# An antibody Fv against the Veg protein

The target was the Veg protein from Bacillota, and the binder was an antibody Fv, numbered sequentially along each chain. Every structure and binding change here came from a computational model, not from measurement.

Target sequence: MREIGQSIVEAKARVQKIVGIPVLVKINGGRGKSSLYHGKVTALFPSIFTVELEGGEKRTFSYSDVHTKNVLFLKSKDSD

Starting design: VH: EVQLQQSGPELVKPGASVKISCKASGYTFTDYRMNWMKQSPEKSLEWIGEIKPKKDKTTDNQKFKAKATLTVDKSSSTAYMQLKSLTSEDSAVYYCARSSGAYWGQGTSVTVSS VL: DIVLTQSPASLAVSLGQRATISCRASESVVEDDYNQLQWYQQKPGQPPKVLIYAAKYLASGVPARFSGSGSGTDFSLNIHPVEEDDIAMYFCQQRKKPPLTFGGGTKLEIK

Structure prediction before any mutation:
Amino acid sequence: MREIGQSIVEAKARVQKIVGIPVLVKINGGRGKSSLYHGKVTALFPSIFTVELEGGEKRTFSYSDVHTKNVLFLKSKDSD
Amino acid sequence: EVQLQQSGPELVKPGASVKISCKASGYTFTDYRMNWMKQSPEKSLEWIGEIKPKKDKTTDNQKFKAKATLTVDKSSSTAYMQLKSLTSEDSAVYYCARSSGAYWGQGTSVTVSS
Amino acid sequence: DIVLTQSPASLAVSLGQRATISCRASESVVEDDYNQLQWYQQKPGQPPKVLIYAAKYLASGVPARFSGSGSGTDFSLNIHPVEEDDIAMYFCQQRKKPPLTFGGGTKLEIK
């Protein structure tokens, strides 16, 4: 079962490709609730990364959060 | 903190031109599109167009193509809108806004008096 | 152009009650599985303030008493319970395709 390890590597690569690029950030909560924000990945670390959301709020996610689809990055029409 | 600071109110005569500025601070200016809107007292908000600062490329509402010209100065992080051949119908409040709609300038009142 | 029709043009609601504002688009505003429909609040002398992205997602800092619903062409903004601070104009906007267009607005008053 190599898929899980490769999926985390793939998640990290996807986050690296969008550093500094305005994106839509979908955050899936419990009970079927989700939130959608305009944001930008601003810093990368070995297991986590930082997203700045509109309004100035900073959030931290792990690459596992991307792999499990607890956070998704969507193309934004607002980027240059 | 993101701010869009617009130039002050304009009182002008018919036929003149004005150039409204929108100075951006608190973010990387070239990463985001800038939009311009018109709001007159009798009318809803109207989208004039947008400019991509990095590419210096616009998408214009055809209704405003002959009226408005959008430009940027990347070195000063400032967007501009020039309105030409002004008539009383151009009297309105004009806004710049970052494309998501989360950040708007304070508005610039333009009054065209005969 | 995609035409947005808001109704009613004016609405008076008692404190604590529900206000419902409708926005109807002349064609679908769906793009990439999201409704490209945004709601704004505008108080006198101020620029518009975004309330809701993509028909239903609250913007940062917006109170939970605001909610959005609908899909395709028919959308609603709900305010419950209505508070005095909600006296404002409300606009919908489609962001699917240029020219980006706004509804005509709805004025909310407290009776």
């Amino acid at each position: 079962m190599r898929e899980i390890g490769q999926s985390i590597v793939e998640a990290k690569a996807r986050v690296q490709k969008i550093v500094g690029i305005p994106v839509l950030v979908k955050i899936n909560g419990g009970r079927g609730k989700s939130s959608l924000y305009h944001g930008k990945v601003t810093a990368l670390f070995p297991s986590i990364f930082t997203v700045e959301l509109e309004g100035g709020e900073k959030r931290t996610f792990s690459y596992s959060d991307v792999h499990t689809k607890n956070v998704l990055f969507l193309k934004s029409k607002d980027s240059d | 903190e993101v701010q869009l600071q617009q130039s002050g109110p304009e009182l002008v005569k018919p036929g003149a031109s004005v150039k409204i500025s929108c100075k951006a601070s608190g973010y990387t200016f070239t990463d985001y599109r800038m939009n311009w809107m018109k709001q007159s007292p009798e009318k809803s908000l109207e989208w004039i167009g947008e400019i991509k600062p990095k590419k210096d490329k616009t998408t214009d509402n055809q209704k405003f193509k002959a009226k408005a010209t959008l430009t940027v100065d990347k070195s000063s992080s400032t967007a501009y809108m020039q309105l030409k051949s002004l008539t009383s119908e151009d009297s309105a409040v004009y806004y710049c806004a970052r494309s998501s709609g989360a950040y708007w300038g304070q508005g610039t009142s333009v009054t065209v008096s005969s | 152009d995609i035409v947005l029709t808001q109704s009613p043009a004016s609405l008076a609601v008692s404190l604590g009650q529900r206000a419902t504002i409708s926005c109807r688009a002349s064609e679908s505003v769906v793009e990439d599985d999201y409704n490209q429909l945004q709601w704004y609040q505008q108080k006198p002398g101020q620029p518009p303030k975004v309330l809701i992205y993509a028909a239903k997602y609250l913007a940062s800092g917006v109170p939970a008493r605001f909610s959005g619903s609908g899909s395709g062409t028919d959308f609603s903004l709900n305010i419950h319970p209505v508070e005095e601070d909600d006296i404002a104009m409300y606009f919908c906007q489609q962001r699917k395709k240029p020219p980006l267009t706004f509804g005509g607005g709805t004025k909310l008053e407290i009776k």

Binder residues are marked heavy or light, and all others belong to the target. The starting design gathered its loops around the target's charged tail, Lys77 to Asp80. Heavy Arg33 hydrogen-bonded to the tail's backbone, light Glu31 formed a salt bridge with Lys77, and light Arg95 formed one with Asp78. Nearby, heavy Asp31 paired with Lys40, CDR-H3 lay against His38 and Glu54, and light Tyr57 rested on the strand from Ser34 to Leu36.

Each trial started from the best design so far, and its edits were kept only if predicted binding improved.

## The heavy-chain loops and the tail

In trial 1, the predicted binding of heavy Y32Q + light K97R fell far below that of the starting design. Heavy Tyr32 had packed against Pro22 and Lys40, while light Lys97 had no steady contact. The model could not place the variant reliably, so the loss of the aromatic ring was only a possible cause.

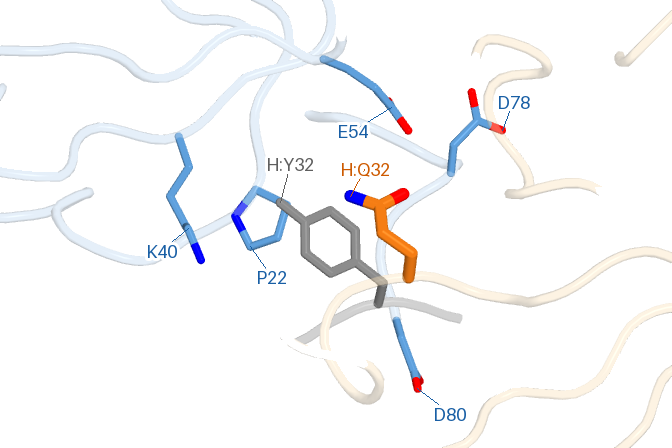
Heavy Y32Q near target Pro22, Lys40 and Asp78, with the old side chain gray, the new one orange and target residues blue. Only one of the repeated predictions is pictured each time, with dashes for its possible hydrogen bonds; the description keeps to bonds found in a majority of the models.

Trial 2, heavy Y103V + light R95I, was expected to bind much more weakly than the starting design. Heavy Tyr103 had rested on Glu54 and hydrogen-bonded to the Gly55 backbone, and light Arg95 had paired with Asp78. Hydrocarbon side chains can supply neither polar interaction, which may explain why no dependable pose emerged.

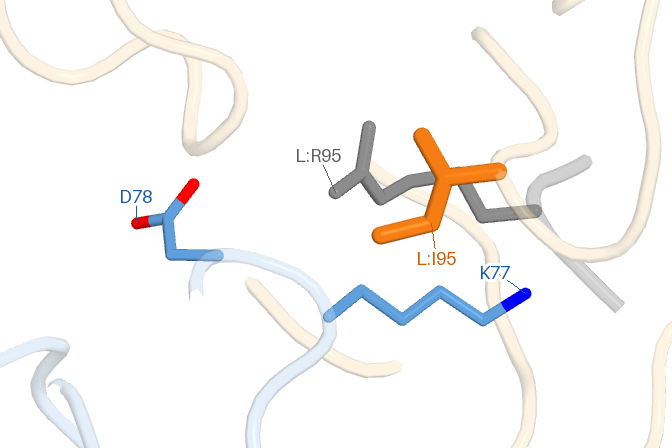
Light R95I beside target Lys77 and Asp78.

Once heavy K52R + heavy S100T was made in trial 3, the binder was predicted to grip more tightly than the starting design. Heavy Arg52 added a salt bridge to Asp80, where lysine had only packed. Heavy Thr100 kept the serine's contact with His38, traded a backbone hydrogen bond to Asp78 for packing, and reached Glu54 with a hydrogen bond. Threonine offers a hydroxyl and a little extra bulk, which plausibly suited this polar patch. Both edits were carried forward.

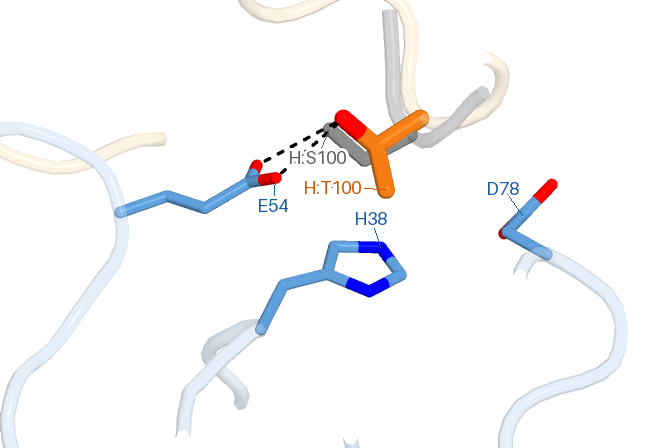
Heavy S100T among target His38, Glu54 and Asp78.

## The base of CDR-H3 and the target's strands

In trial 4, heavy D56G + heavy R98K greatly underperformed the best design so far in predicted binding, and its placement was uncertain. Heavy Arg98 had formed a salt bridge with Glu54, which lysine could in principle keep. Heavy Asp56 had no steady target contact, so the contacts left the loss unexplained.

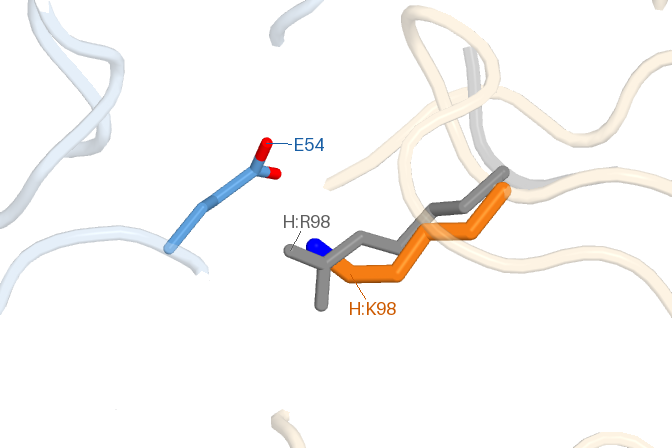
Heavy R98K near target Glu54, with the variant laid onto the earlier design's pose.

Trial 5, heavy R98K + light Y34L, was expected to bind more strongly than the best design so far. Heavy Lys98 kept the salt bridge to Glu54. Light Tyr34 had packed on Leu36 and Leu74, whereas leucine only grazed Leu24 and Leu74. Heavy Arg33 gained a backbone hydrogen bond with Asp78 and light Gln36 settled against Lys77, so the smaller side chain may have let the tail seat better. Both edits were kept. Lysine was evidently acceptable here, which cast suspicion on heavy D56G in trial 4.

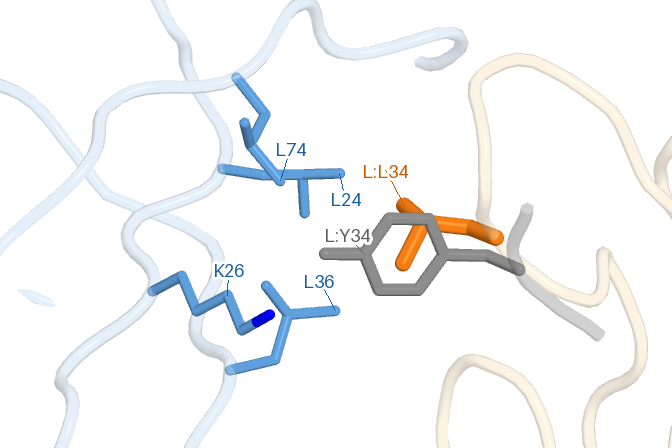
Light Y34L near target Leu24, Lys26, Leu36 and Leu74.

With light D32L + light L34F in trial 6, the modelled grip was far looser than that of the best design so far. Light Asp32 had brushed Lys75, and light Leu34 had skimmed the target's leucines. Removing an acid near a lysine or restoring a ring could have hurt, but the model found no convincing arrangement to show either.

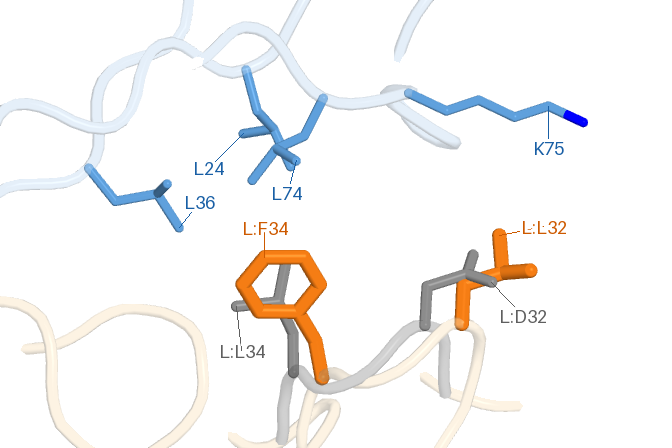
Light L34F + light D32L near target Leu24, Leu36, Leu74 and Lys75.

In trial 7, the predicted binding of heavy R52K + heavy S99G paralleled that of the best design so far. Lysine packed on Asp80 as arginine had. Glycine gave up the serine's hydrogen bond to the Asp78 backbone and hardly reached that residue. Neither the arginine nor the serine hydroxyl therefore seemed essential, though both stayed in the design.

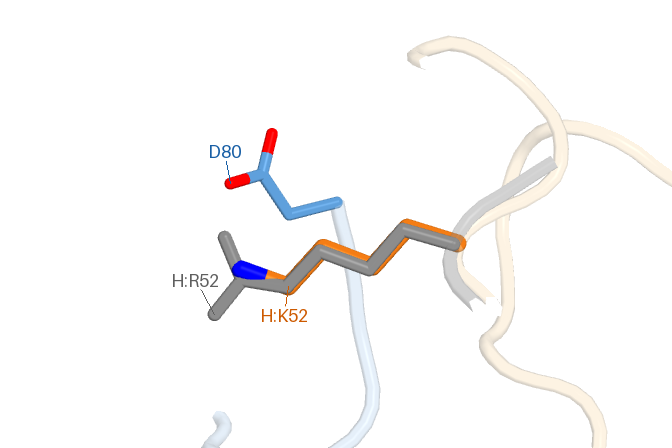
Heavy R52K beside target Asp80.

Trial 8, heavy R33L + light Y53G + light Y57F, was expected to show much weaker binding than the best design so far, and gave no trustworthy pose. Leucine could not reproduce the side-chain hydrogen bonds from heavy Arg33 to the Lys77 and Ser79 backbone. Glycine removed the light Tyr53 side chain that had met His38 and Glu54, while phenylalanine retained the ring that had lain along Ser34 to Leu36. Their separate costs were unknown.

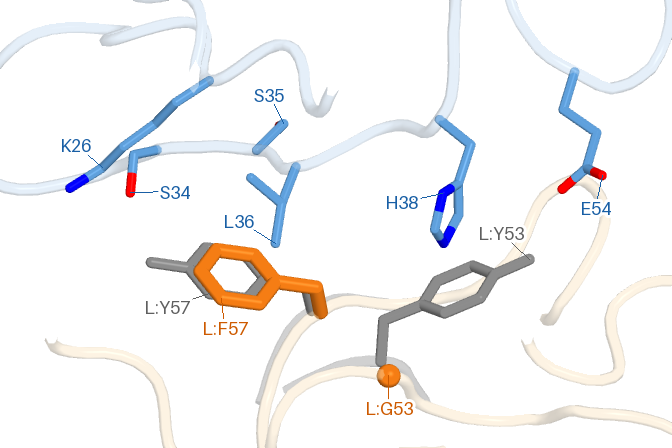
Light Y57F + light Y53G near target Ser34, Leu36, His38 and Glu54, with the variant laid onto the earlier design's pose.

## Around Lys77 and Asp78

After heavy S99T + heavy T100F + light Q36E in trial 9, the binder was predicted to hold far more loosely than the best design so far. Heavy Thr99 took over the contacts of heavy Thr100 with His38 and Glu54, leaving the phenylalanine only a backbone hydrogen bond to Asp78. The ring may have been too large for the patch. Light Glu36 packed on Lys77 as glutamine had, without forming a salt bridge.

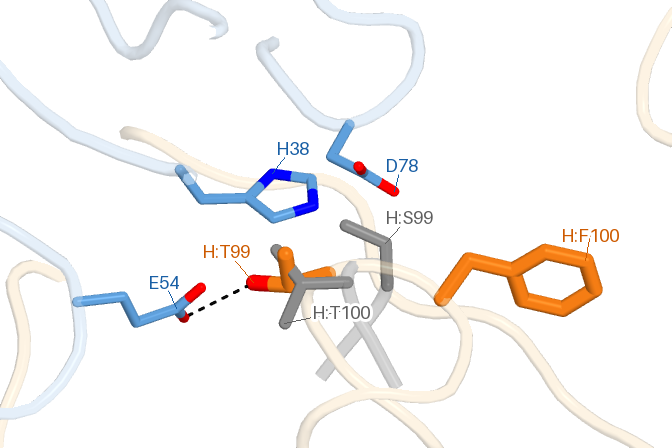
Heavy S99T + heavy T100F among target His38, Glu54 and Asp78.

In trial 10, heavy Y32M + heavy P53N + light R95H fell well short of the best design so far in computed binding. Methionine preserved the tyrosine's packing on Pro22 and Asp78, and asparagine brushed Asp80, which proline had not steadily touched. Histidine, shorter than arginine and mostly uncharged, lost the salt bridge to Asp78. Heavy Thr100 also lost its hydrogen bond to Glu54. The missing charge was a plausible cause, as in trial 2.

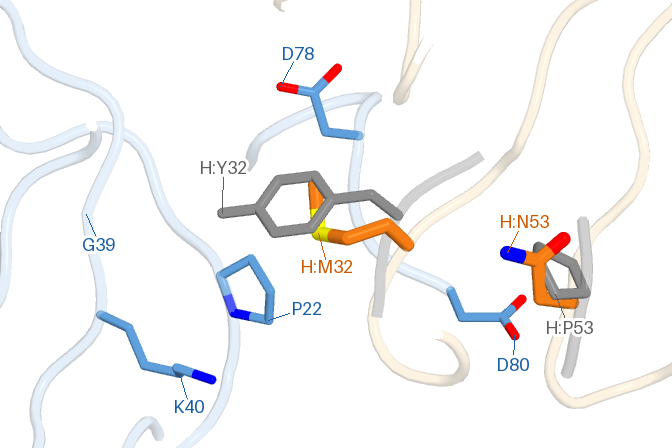
Heavy Y32M + heavy P53N near target Pro22, Lys40, Asp78 and Asp80.

Trial 11, heavy K54R + light K96L, was expected to bind on par with the best design so far, and was not kept. Heavy Lys54 had scarcely reached Asp80, whereas heavy Arg54 packed on it and hydrogen-bonded through its own backbone. Light position 96 held Lys77 through its backbone both before and after, which probably explained why leucine was tolerated.

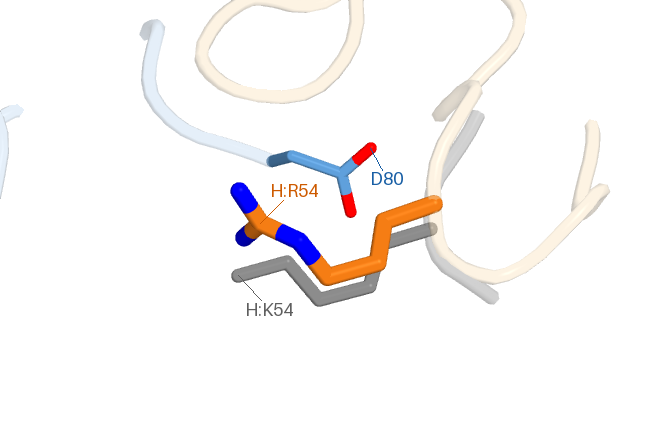
Heavy K54R beside target Asp80.

Once heavy K54R + light Q36Y + light Y53Q was made in trial 12, the predicted grip was tighter than that of the best design so far. Heavy Arg54 engaged Asp80 as in trial 11. Light Tyr36 packed on Lys77 as glutamine had, perhaps offering the long side chain a broader surface. Light Gln53 lost the tyrosine's hydrogen bond to Glu54 and only skimmed Leu36 and His38, so that bond was apparently dispensable. All three edits were carried forward, and none could be credited alone.

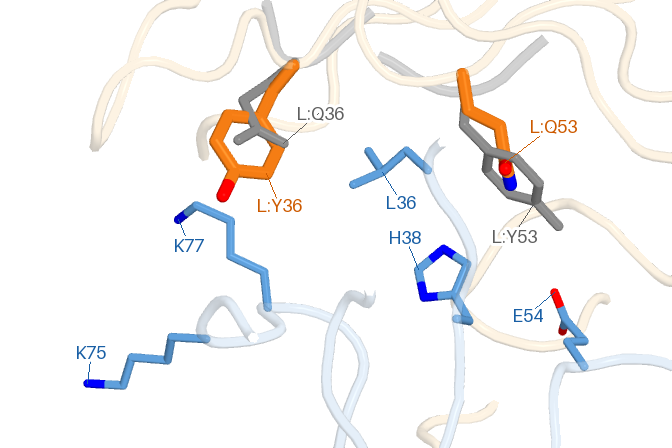
Light Y53Q + light Q36Y near target Leu36, His38, Glu54 and Lys77.

## Lys40, Glu54 and the tip of the tail

In trial 13, heavy D31Y + heavy K98M was predicted to underperform the best design so far by a wide margin. Tyrosine replaced the aspartate's salt bridge to Lys40 with packing and a hydrogen bond. Methionine merely packed on Glu54, where lysine had paired with its charge. Neutral contacts were apparently a poor substitute for these ion pairs.

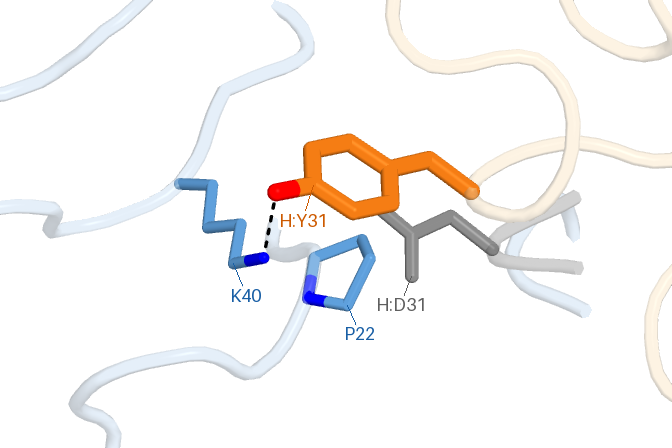
Heavy D31Y beside target Pro22 and Lys40.

Trial 14, heavy R52I + heavy K55L, was expected to bind far more weakly than the best design so far, with no reliable placement. Heavy Arg52 had packed on Asp80, and heavy Lys55 had grazed it. Since lysine had served at heavy position 52, the acidic tip may have needed positive charge nearby more than arginine itself.

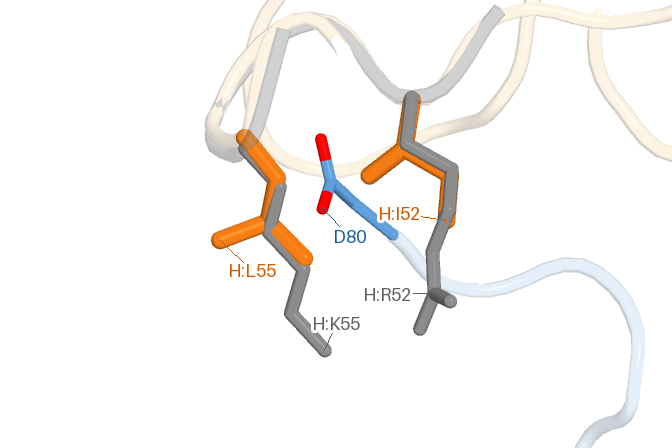
Heavy R52I + heavy K55L near target Asp80, with the variant laid onto the earlier design's pose.

With heavy Y32F + heavy S99Y + light E31F in trial 15, the modelled hold was much looser than that of the best design so far, and the pose shifted. Heavy Phe32 lost the packing on Pro22 and Asp78. Heavy Tyr99 spread across His38, Glu54 and Asp78 without the serine's hydrogen bond, and its bulk may have forced the shift. Light Phe31 still touched Lys77 but could not form the salt bridge.

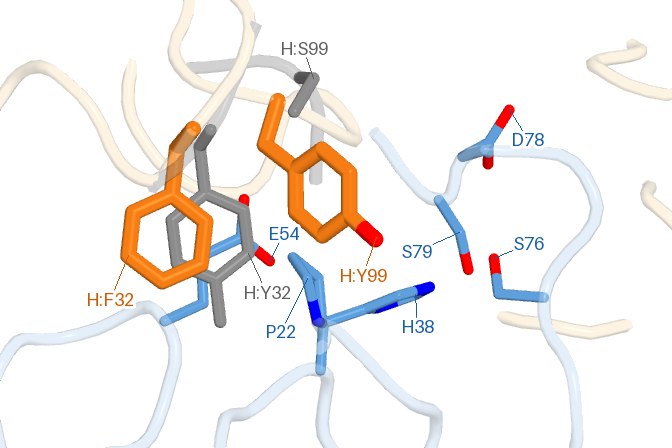
Heavy S99Y + heavy Y32F near target Pro22, His38, Glu54 and Asp78, with the old binder laid onto the new pose.

In trial 16, the computed binding of heavy R54K + heavy T100F trailed far behind that of the best design so far. Lysine kept the arginine's contacts with Asp80. Phenylalanine left His38 and Glu54 and packed on Asp78, while heavy Ser99 swung from Asp78 to Glu54. As in trial 9, the ring seemed to disrupt the fit of CDR-H3.

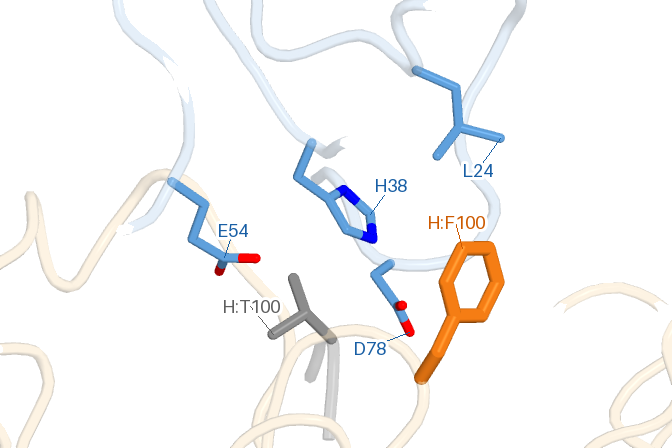
Heavy T100F near target His38, Glu54 and Asp78.

Trial 17, heavy R33H + heavy R54H + light E31D, was expected to show much weaker binding than the best design so far. Heavy His33 gained a hydrogen bond to Asp80 but lost the arginine's bonds to the Lys77 and Ser79 backbone. Heavy His54 no longer held Asp80, while light Asp31 preserved the salt bridge to Lys77. The histidines, with less reach and charge, were the likelier cause.

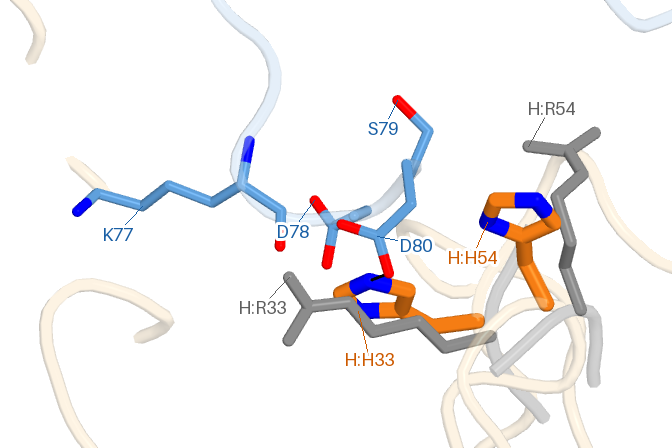
Heavy R33H + heavy R54H near target Lys77, Asp78, Ser79 and Asp80.

## The whole interface

The best design overall came from trial 12. It carried heavy K52R + K54R + R98K + S100T and light Y34L + Q36Y + Y53Q. It was predicted to bind far better than the starting design, with a confidently modelled interface.

Final design: VH: EVQLQQSGPELVKPGASVKISCKASGYTFTDYRMNWMKQSPEKSLEWIGEIRPRKDKTTDNQKFKAKATLTVDKSSSTAYMQLKSLTSEDSAVYYCAKSTGAYWGQGTSVTVSS VL: DIVLTQSPASLAVSLGQRATISCRASESVVEDDLNYLQWYQQKPGQPPKVLIQAAKYLASGVPARFSGSGSGTDFSLNIHPVEEDDIAMYFCQQRKKPPLTFGGGTKLEIK

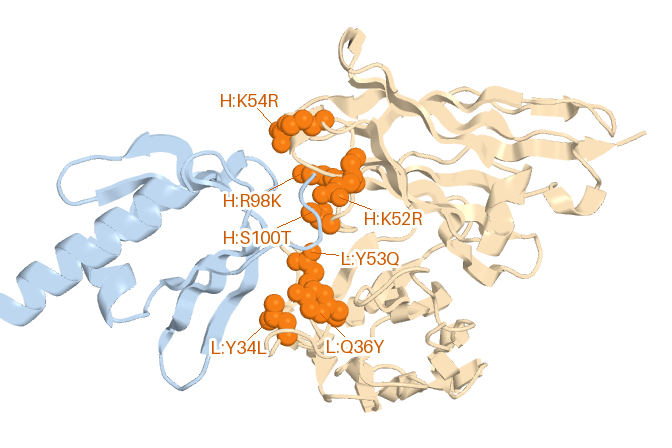
The final complex, with the target pale blue, the binder pale orange and side chains that differ from the start as orange spheres.

Every trial combined edits, so preferences at single positions remained inferences. The predictions favored complementary charges around the tail and its neighbors: arginine at heavy 33 for the tail's backbone, arginine at light 95 for Asp78, and long basic side chains at heavy 52 and 54 near Asp80. They also favored a basic residue at heavy 98 for Glu54, and acids at heavy 31 and light 31 for Lys40 and Lys77.

Against His38, Glu54 and Asp78, the model preferred small side chains, with serine or glycine at heavy 99 and threonine at heavy 100. The best design also had tyrosines at heavy 32 and 103 and light 36 and 57 for packing, and leucine at light 34 against Leu74. Light 96 worked through its backbone and appeared more forgiving. The changes to avoid, on these predictions, were aromatic rings at heavy 99 or 100 and hydrophobic residues or histidine in place of the charged anchors.